A glutamate in a loop, near an arginine from a helix, stands out on the largely hydrophobic surface considered here. The target is a copper tolerance protein from Castellaniella, possibly a single domain of it, and the binder is an antibody Fv. All structures and binding outcomes are computer predictions, with nothing measured.

Target sequence: MPAHAPAHTPAHAQEHAQPERVIEIAMDDAMRFHPDRIPVRPGETVRLRLHNAGRLSHEFVLGKLDEILAHAQEMRAHPGMPAHHEANALTLEPGRSGELVWTFGQPGTLDFACTIPGHYEAGMRGQFLIE

Starting binder: VH: EVQLQESGPSLVKPSQTLSLTCSVTGDAMSIFFLSWIRKFPGNKLEYMGYITTEDNKEYHPSLKSRISITRDTSKNQYYLQLNSVTTEDTATYYCASLGLHVWGAGTTVTVSS VL: DIVLTQSPATLSVTPGDSVSLSCRASQSVYFFLHWYQQKSHESPRLLIKYATELDSGIPSRFSGSGSGTDFTLSINSVETEDFGMYFCQQSFYYPFTFGGGTKLEIK

Structure prediction before any mutation:
């Protein structure tokens, strides 16, 4: 028996593994996510499809708010560090789209925000409601 | 590069409406968030409110009943209207873009009979 | 409203001295704290954005530190053009607010 037998973890399921649900989120220059309050279920895995409909760069950073803001401050303090894609974050140039795959945990809330200067201040944030 | 310049009356009588214009020159597309701030005699600064290029707005709660912030993006202009002014509204008024942290030169308005 | 308390109210120094100005917030503003300089008859000039980031064109003798509720603006070796008012401002929670200022004056 291979350690990764198809009966338990089929190889094609990993290549074609699609979350059961796709959630589309638009970002715009009104400094808003659409939608900005999103109900999900505990343990649910979703494909988040993000689209920047604006003419400014926007980001989608997912996590607890304190952690999102602390990470953004750390990245700003070290601007020479290489930019890198993270499992919980996307930065999208105007007109671009991107995807994140995420598995939600315990009931509660999970925040998302754009921390580009001025965007958070203008209200660019939202929440997943895990219920 | 972006520049901001306030214009409007330097003297307004009590109970009248103060109307100011902020004109944007240079890279006007880099402005997405325009604020109005005033400085009272005695060096106290007050953040009055903001407007975005998509008409999202917030006003200071103490001014909410008599302030209006509007814009005309085709003219690259933003407007402040403050109704029913009193001598306590005497101040230097600034527009600023907090996203770029650029300030106008300021315009001093005296409210006096 | 988030109250920003600046201290000292006035700081008298000789050019060449190094100084620190304090700004304390009544609740956390995370890194959404900015420092401005204002000289007589001028508009405010942004010095430090987001607690620690020096704005373009600002001399490196200025620096900012802190997060949360306690913030410091430092000037290493004050120059004669540095005298004037210094304000902190928070942009985390509406309404955005300013501190009362610190006057930096020649001794």
């Amino acid at each position: 028996m291979p350690a990764h037998a198809p009966a338990h973890t089929p190889a094609h399921a990993q290549e074609h593994a699609q979350p059961e649900r796709v959630i589309e989120i638009a970002m715009d220059d009104a400094m808003r996510f659409h939608p900005d309050r999103i109900p999900v279920r505990p343990g649910e895995t979703v494909r988040l499809r993000l689209h920047n409909a604006g003419r400014l760069s926007h980001e989608f950073v997912l996590g607890k708010l304190d952690e999102i803001l602390a990470h953004a401050q750390e990245m700003r303090a070290h601007p020479g560090m290489p930019a890198h894609h993270e499992a919980n974050a996307l930065t999208l140039e105007p007109g671009r789209s991107g995807e994140l795959v995420w598995t939600f945990g315990q009931p509660g809330t999970l925040d998302f925000a754009c921390t580009i200067p001025g965007h958070y201040e203008a209200g660019m944030r939202g929440q997943f409601l895990i219920e | 590069e972006v520049q901001l310049q306030e214009s409007g009356p330097s003297l307004v009588k009590p109970s009248q409406t103060l109307s100011l214009t902020c004109s944007v020159t240079g890279d006007a597309m880099s402005i997405f968030f325009l604020s109005w701030i005033r400085k009272f005699p005695g060096n106290k600064l007050e953040y009055m409110g903001y407007i975005t290029t998509e008409d999202n707005k917030e006003y200071h709660p103490s001014l909410k009943s008599r302030i209006s912030i509007t814009r005309d993006t085709s003219k690259n202009q933003y407007y402040l209207q403050l109704n029913s002014v009193t001598t306590e509204d005497t101040a230097t008024y600034y527009c600023a873009s907090l996203g770029l942290h650029v300030w106008g030169a300021g315009t001093t308005v005296t409210v006096s009979s | 409203d988030i109250v920003l308390t600046q201290s000292p109210a006035t700081l008298s120094v000789t050019p060449g001295d190094s100084v620190s100005l304090s700004c304390r917030a009544s609740q956390s503003v995370y890194f959404f704290l900015h420092w401005y300089q204002q000289k007589s008859h001028e508009s405010p000039r942004l010095l430090i954005k987001y607690a620690t980031e020096l704005d373009s064109g600002i001399p490196s003798r200025f620096s900012g530190s802190g997060s949360g509720t306690d913030f410091t603006l430092s000037i290493n070796s004050v120059e004669t053009e540095d005298f004037g008012m210094y304000f902190c401002q928070q942009s985390f929670y509406y309404p955005f607010t300013f501190g009362g200022g610190t006057k930096l004056e020649i001794k």

Numbering runs sequentially along each chain. Residues marked heavy or light belong to the binder, and all others to the target.

Initially, light Y50 hydrogen-bonds to that glutamate, E121, and lies against the arginine, R76. Light F31 and light F32 meet the helical L69, while the heavy chain covers A30, M31 and A122. Each candidate is compared with the baseline, the best design so far.

Q: Do light F31->L, Y50->H and S91->D improve the fit to the target?

A: No, predicted binding worsens greatly. The candidate has no reliable pose, so its contacts are unknown. Light Y50 and S91 both hydrogen-bonded to E121, which an aspartate could repel, and light F31 covered L69, A72 and Q73.

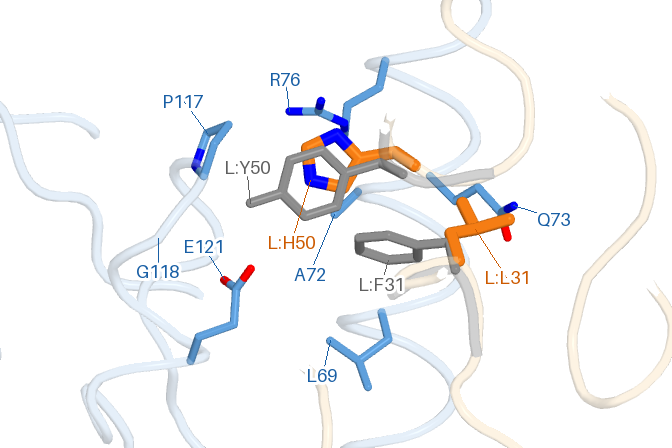
Light Y50->H and F31->L overlaid on the earlier pose near L69, R76 and E121, with old side chains gray, new ones orange and target residues blue. The close-ups each come from a single predicted structure, whose polar contacts are dashed; only those that persist from model to model count as bonds in the text.

Q: Would heavy I31->S and G99->D with light E53->I change how the binder binds?

A: Yes, it is predicted to bind more strongly, and this becomes the baseline. Light I53 trades a salt bridge with R76 for packing, plausibly against the arginine's hydrocarbon stem. Neither heavy position has steady target contact before or after. The pose also shifts, and heavy Y50 gains a hydrogen bond to the A122 backbone, so no single replacement earns the credit.

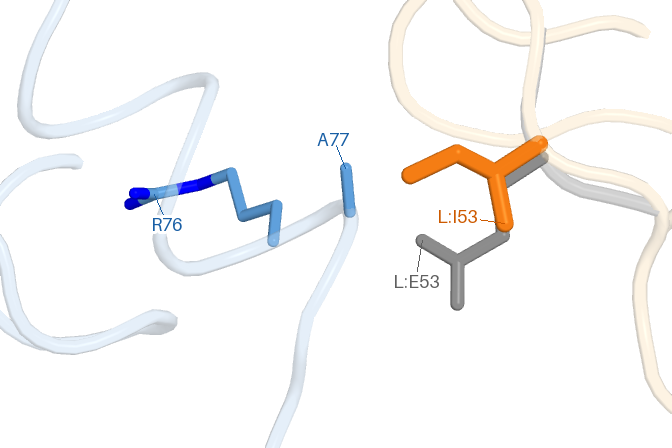
Light E53->I beside R76 and A77, with the old binder overlaid on the new pose.

Q: What would you anticipate from light Y30->F and Y50->N?

A: A large predicted decline. Light F30 keeps L69 and adds D66. Light N50 hydrogen-bonds to R76 but gives up the tyrosine's packing and its bond to E121, the likelier source of the loss.

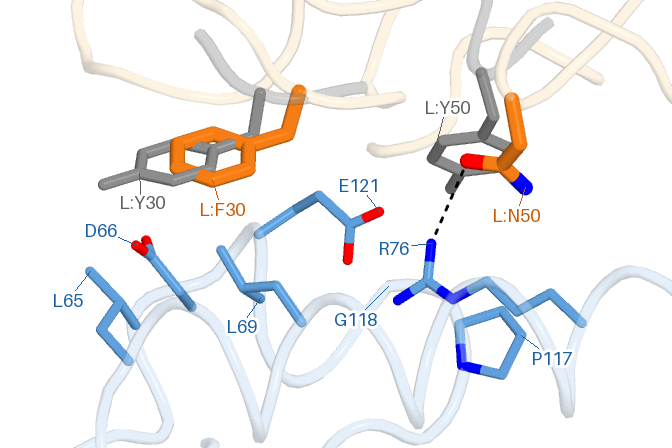
Light Y50->N and Y30->F near D66, L69, R76 and E121.

Q: Are heavy T53->M and N56->I with light F32->H tolerated?

A: No, predicted affinity falls sharply, and no dependable pose emerges. Isoleucine cannot make a side-chain hydrogen bond to the A30 backbone in place of heavy N56. Histidine may also be too polar for the spot light F32 fills among L69, Y120 and E121.

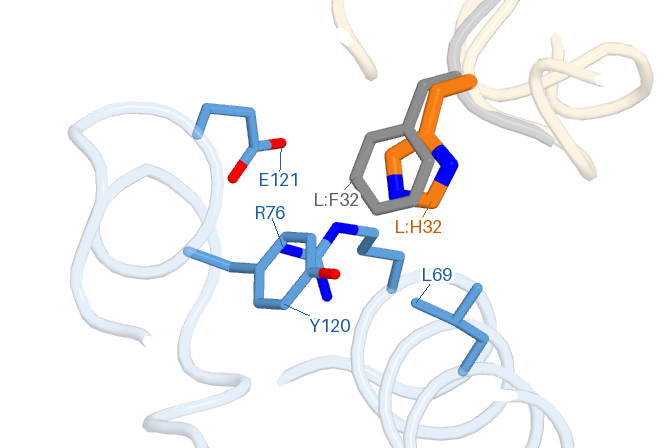
Light F32->H overlaid on the earlier pose near L69, Y120 and E121.

Q: Do heavy N56->Y with light Y50->Q and S91->R improve complementarity?

A: No, computed binding is much worse, and the pose is uncertain. The ring spanning R76 and E121 is removed, and arginine may crowd light position 91, where serine only grazed E121 and R125.

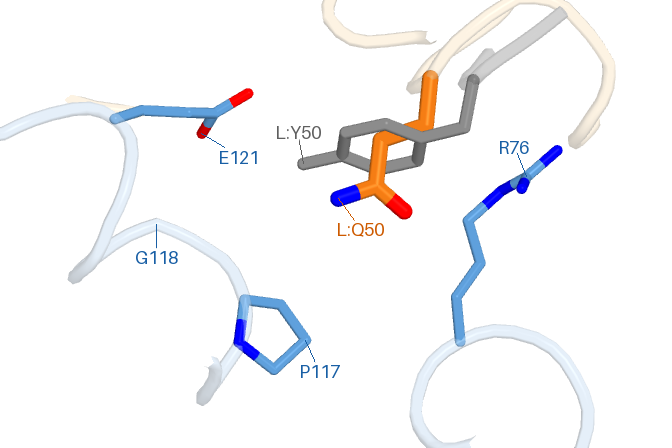
Light Y50->Q near R76, P117, G118 and E121.

Q: Would heavy T53->P and N56->R make any difference to binding?

A: Yes, the model predicts stronger binding, and both are carried forward. Heavy P53 only brushes D29 and R55, though proline may stiffen its CDR-H2 loop. Heavy R56 loses the hydrogen bond to A30 but packs against A30 and R32, despite sharing the latter's charge. The contacts do not clearly explain the gain.

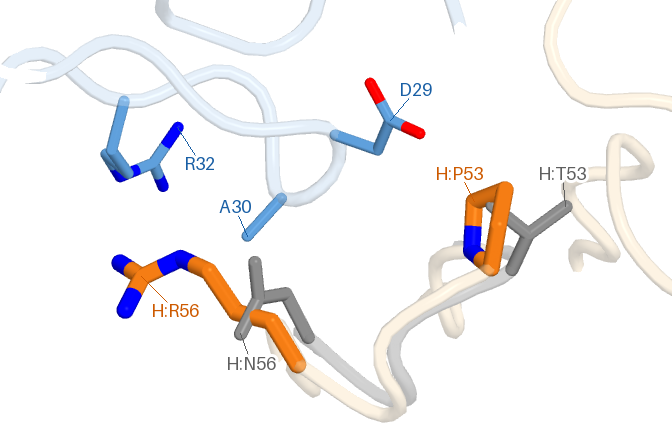
Heavy N56->R and T53->P beside D29, A30 and R32.

Q: If you tried heavy S30->W and light F32->D, what would you expect?

A: A steep drop in predicted binding. Heavy W30 gains packing on R55. Light D32 forms a salt bridge with R76, but abandons the packing on L69 and Y120 and sits near the like-charged E121. Light F31 loses L69 too, suggesting that the hydrophobic cluster unravels.

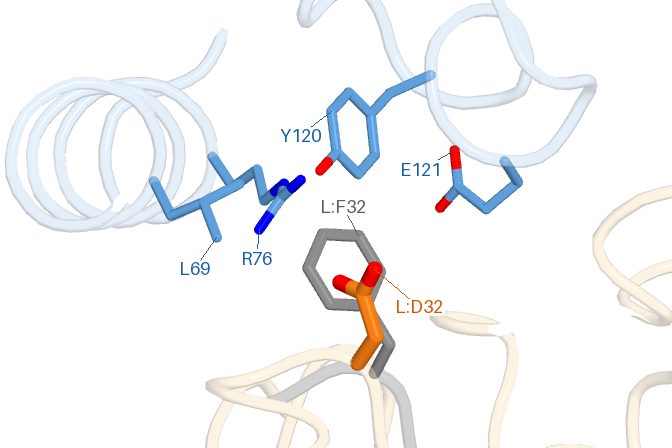
Light F32->D near L69, R76, Y120 and E121.

Q: Can heavy T52->W and light Y50->N be made without losing affinity?

A: No, much of the modelled affinity is lost. Heavy W52 reaches A30, M31 and A122, but heavy Y50 loses its hold on A122, perhaps displaced by the larger ring. Light N50 again bonds to R76 and leaves E121.

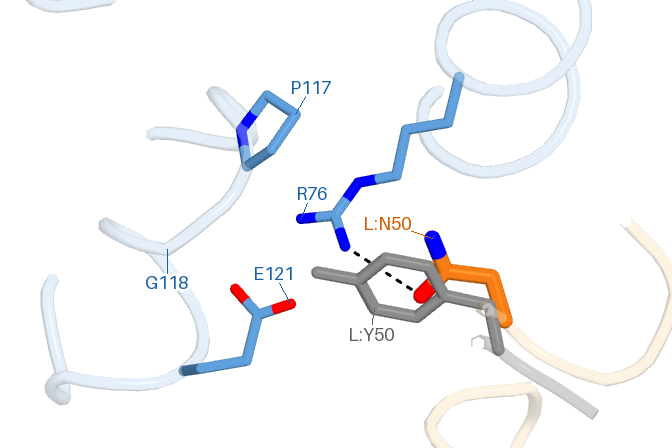
Light Y50->N near R76, G118 and E121.

Q: Do heavy S31->A and Y50->I with light F32->I give a better interface?

A: No, predicted binding is far weaker, with no trustworthy pose. Heavy S31 only skimmed L56, but heavy Y50 bonded to the A122 backbone, which an isoleucine side chain cannot do. At light 32, a branched chain may substitute poorly for a flat ring.

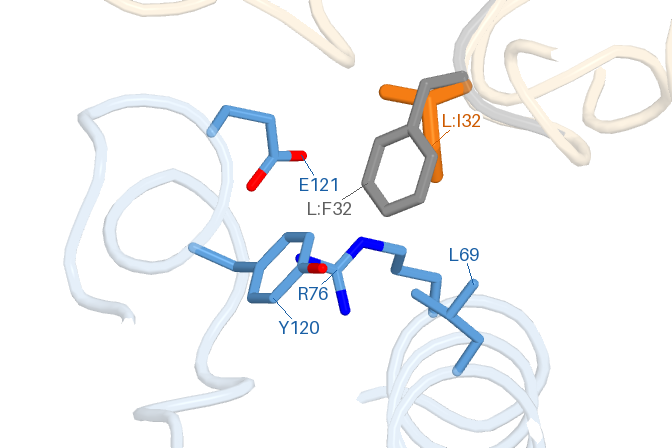
Light F32->I overlaid on the earlier pose near L69, Y120 and E121.

Q: Would light F31->I and F92->W alter binding?

A: Yes, it is predicted to be much weaker. Light F31 touched L69, A72, Q73 and R76, whereas isoleucine reaches only Q73. Light W92 keeps Y120 and the backbone bond to R125 but swaps L69 for L65. Both positions thus leave L69, a plausible cause.

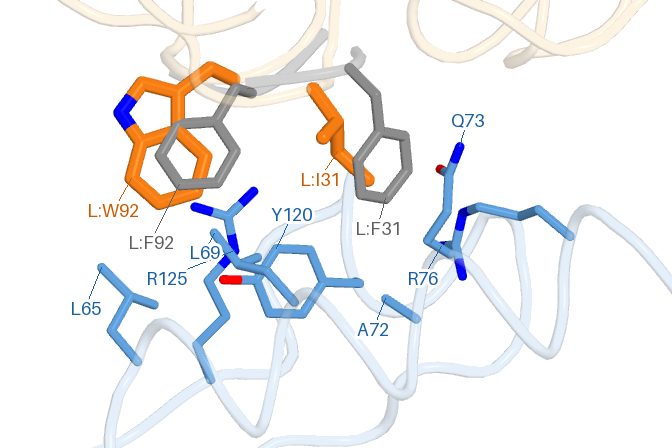
Light F92->W and F31->I near L65, L69, Q73 and Y120.

Q: What outcome would you anticipate for light Y30->G and Y50->R?

A: A large computed decline, with the pose unresolved. Glycine has no side chain to lay against L69. Arginine at light 50 might pair with E121, but it could also be repelled by R76.

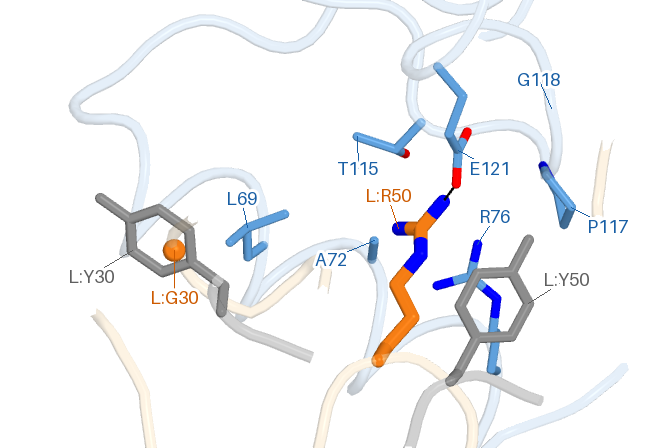
Light Y50->R and Y30->G near L69, R76 and E121.

Q: Is heavy L98->K tolerated?

A: No, predicted affinity drops. This CDR-H3 leucine only grazed G118 and A122, and lysine packs against G118. The replacement stands alone, so the loss is its own, perhaps because it puts an unpaired charge in a sheltered spot.

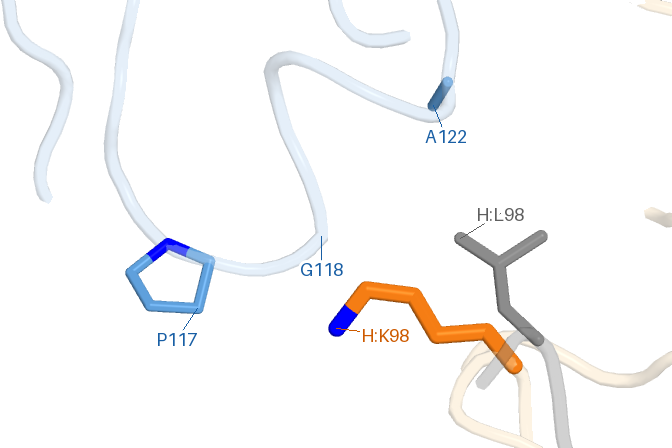
Heavy L98->K beside P117, G118 and A122.

Q: Do heavy L98->V and light F32->M improve the fit?

A: No, modelled binding worsens greatly, and no pose is convincing. Both remain hydrophobic, but valine is shorter and methionine lacks the ring that met L69, Y120 and E121. Shape probably matters as well as hydrophobicity.

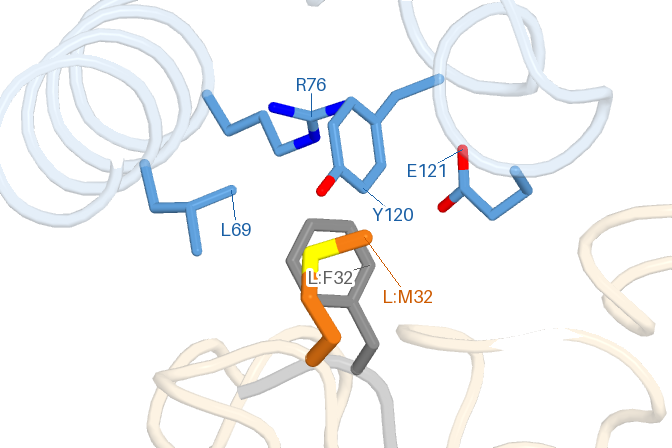
Light F32->M near L69, Y120 and E121.

Q: Would light Y30->H and S91->M leave the binder binding any differently?

A: Yes, more strongly in the prediction, making a new baseline. Light H30 keeps the contact with L69, and light M91 only skims E121 and R125, as serine did. Light F96 loses its packing on E121. These contacts leave the gain unexplained.

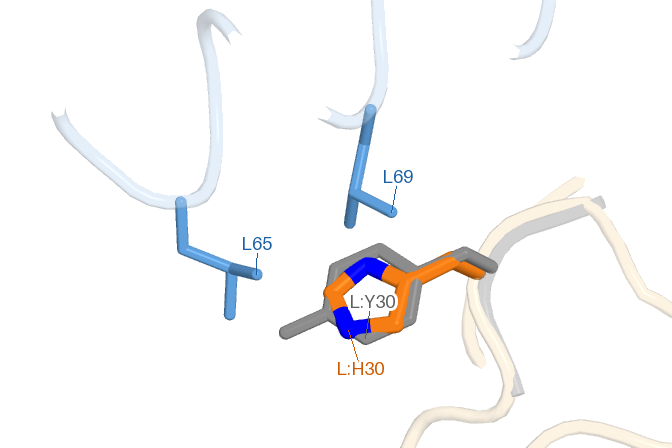
Light Y30->H beside L65 and L69.

Q: If you tried heavy F33->L, what would you expect?

A: An improvement in predicted binding, and this lone replacement is kept. The CDR-H1 leucine stays on M31 and exchanges H119 and A122 for G118. Light F96 regains E121, while light F31 loses R76. The smaller side chain may let the surfaces settle together better.

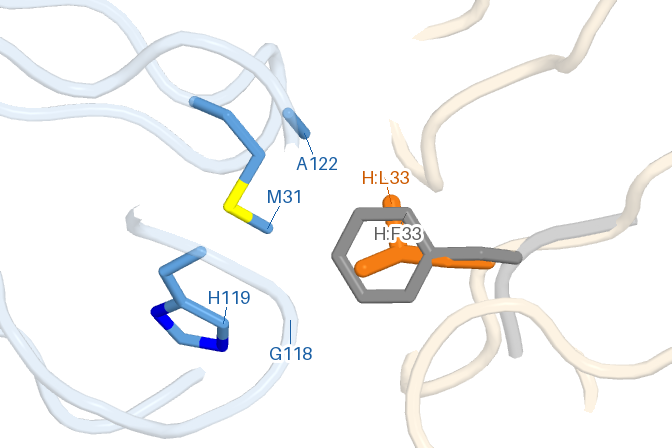
Heavy F33->L near M31, G118, H119 and A122.

That candidate is the best overall, with a confidently modelled interface and far better predicted binding than the start. It carries heavy I31->S, F33->L, T53->P, N56->R and G99->D, and light Y30->H, E53->I and S91->M.

Final binder: VH: EVQLQESGPSLVKPSQTLSLTCSVTGDAMSSFLLSWIRKFPGNKLEYMGYITPEDRKEYHPSLKSRISITRDTSKNQYYLQLNSVTTEDTATYYCASLDLHVWGAGTTVTVSS VL: DIVLTQSPATLSVTPGDSVSLSCRASQSVHFFLHWYQQKSHESPRLLIKYATILDSGIPSRFSGSGSGTDFTLSINSVETEDFGMYFCQQMFYYPFTFGGGTKLEIK

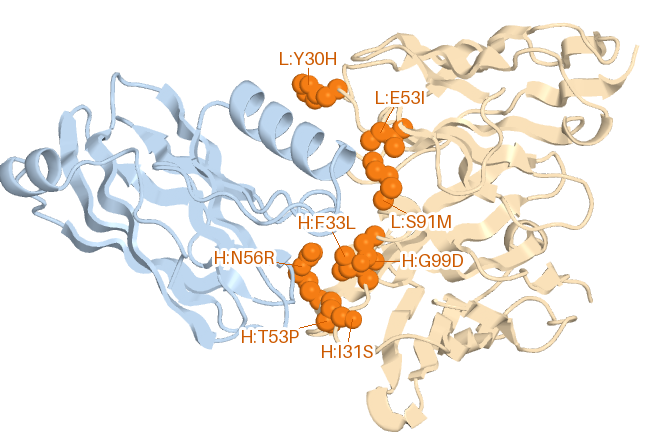
The final complex, with the target pale blue, the binder pale orange and the changed side chains as orange spheres.

For this target, the predictions favor phenylalanines at light 31, 32 and 92 around L69, and a tyrosine at light 50 spanning R76 and E121. Every candidate that replaced one of these fared far worse, though always with other replacements present. Light 30 accepts histidine against L69, and light 53 accepts a hydrophobic side chain beside R76.

On the heavy chain, they favor leucine at 33 against M31 and G118, leucine over lysine at 98, and tyrosine at 50 bonding to the A122 backbone. Proline at heavy 53 with arginine at heavy 56 suits the stretch around A30, and in the final model that arginine bonds to the A30 and A122 backbones.

The predictions argue against acidic side chains close to E121, and against giving up the central aromatic packing for a polar contact with R76.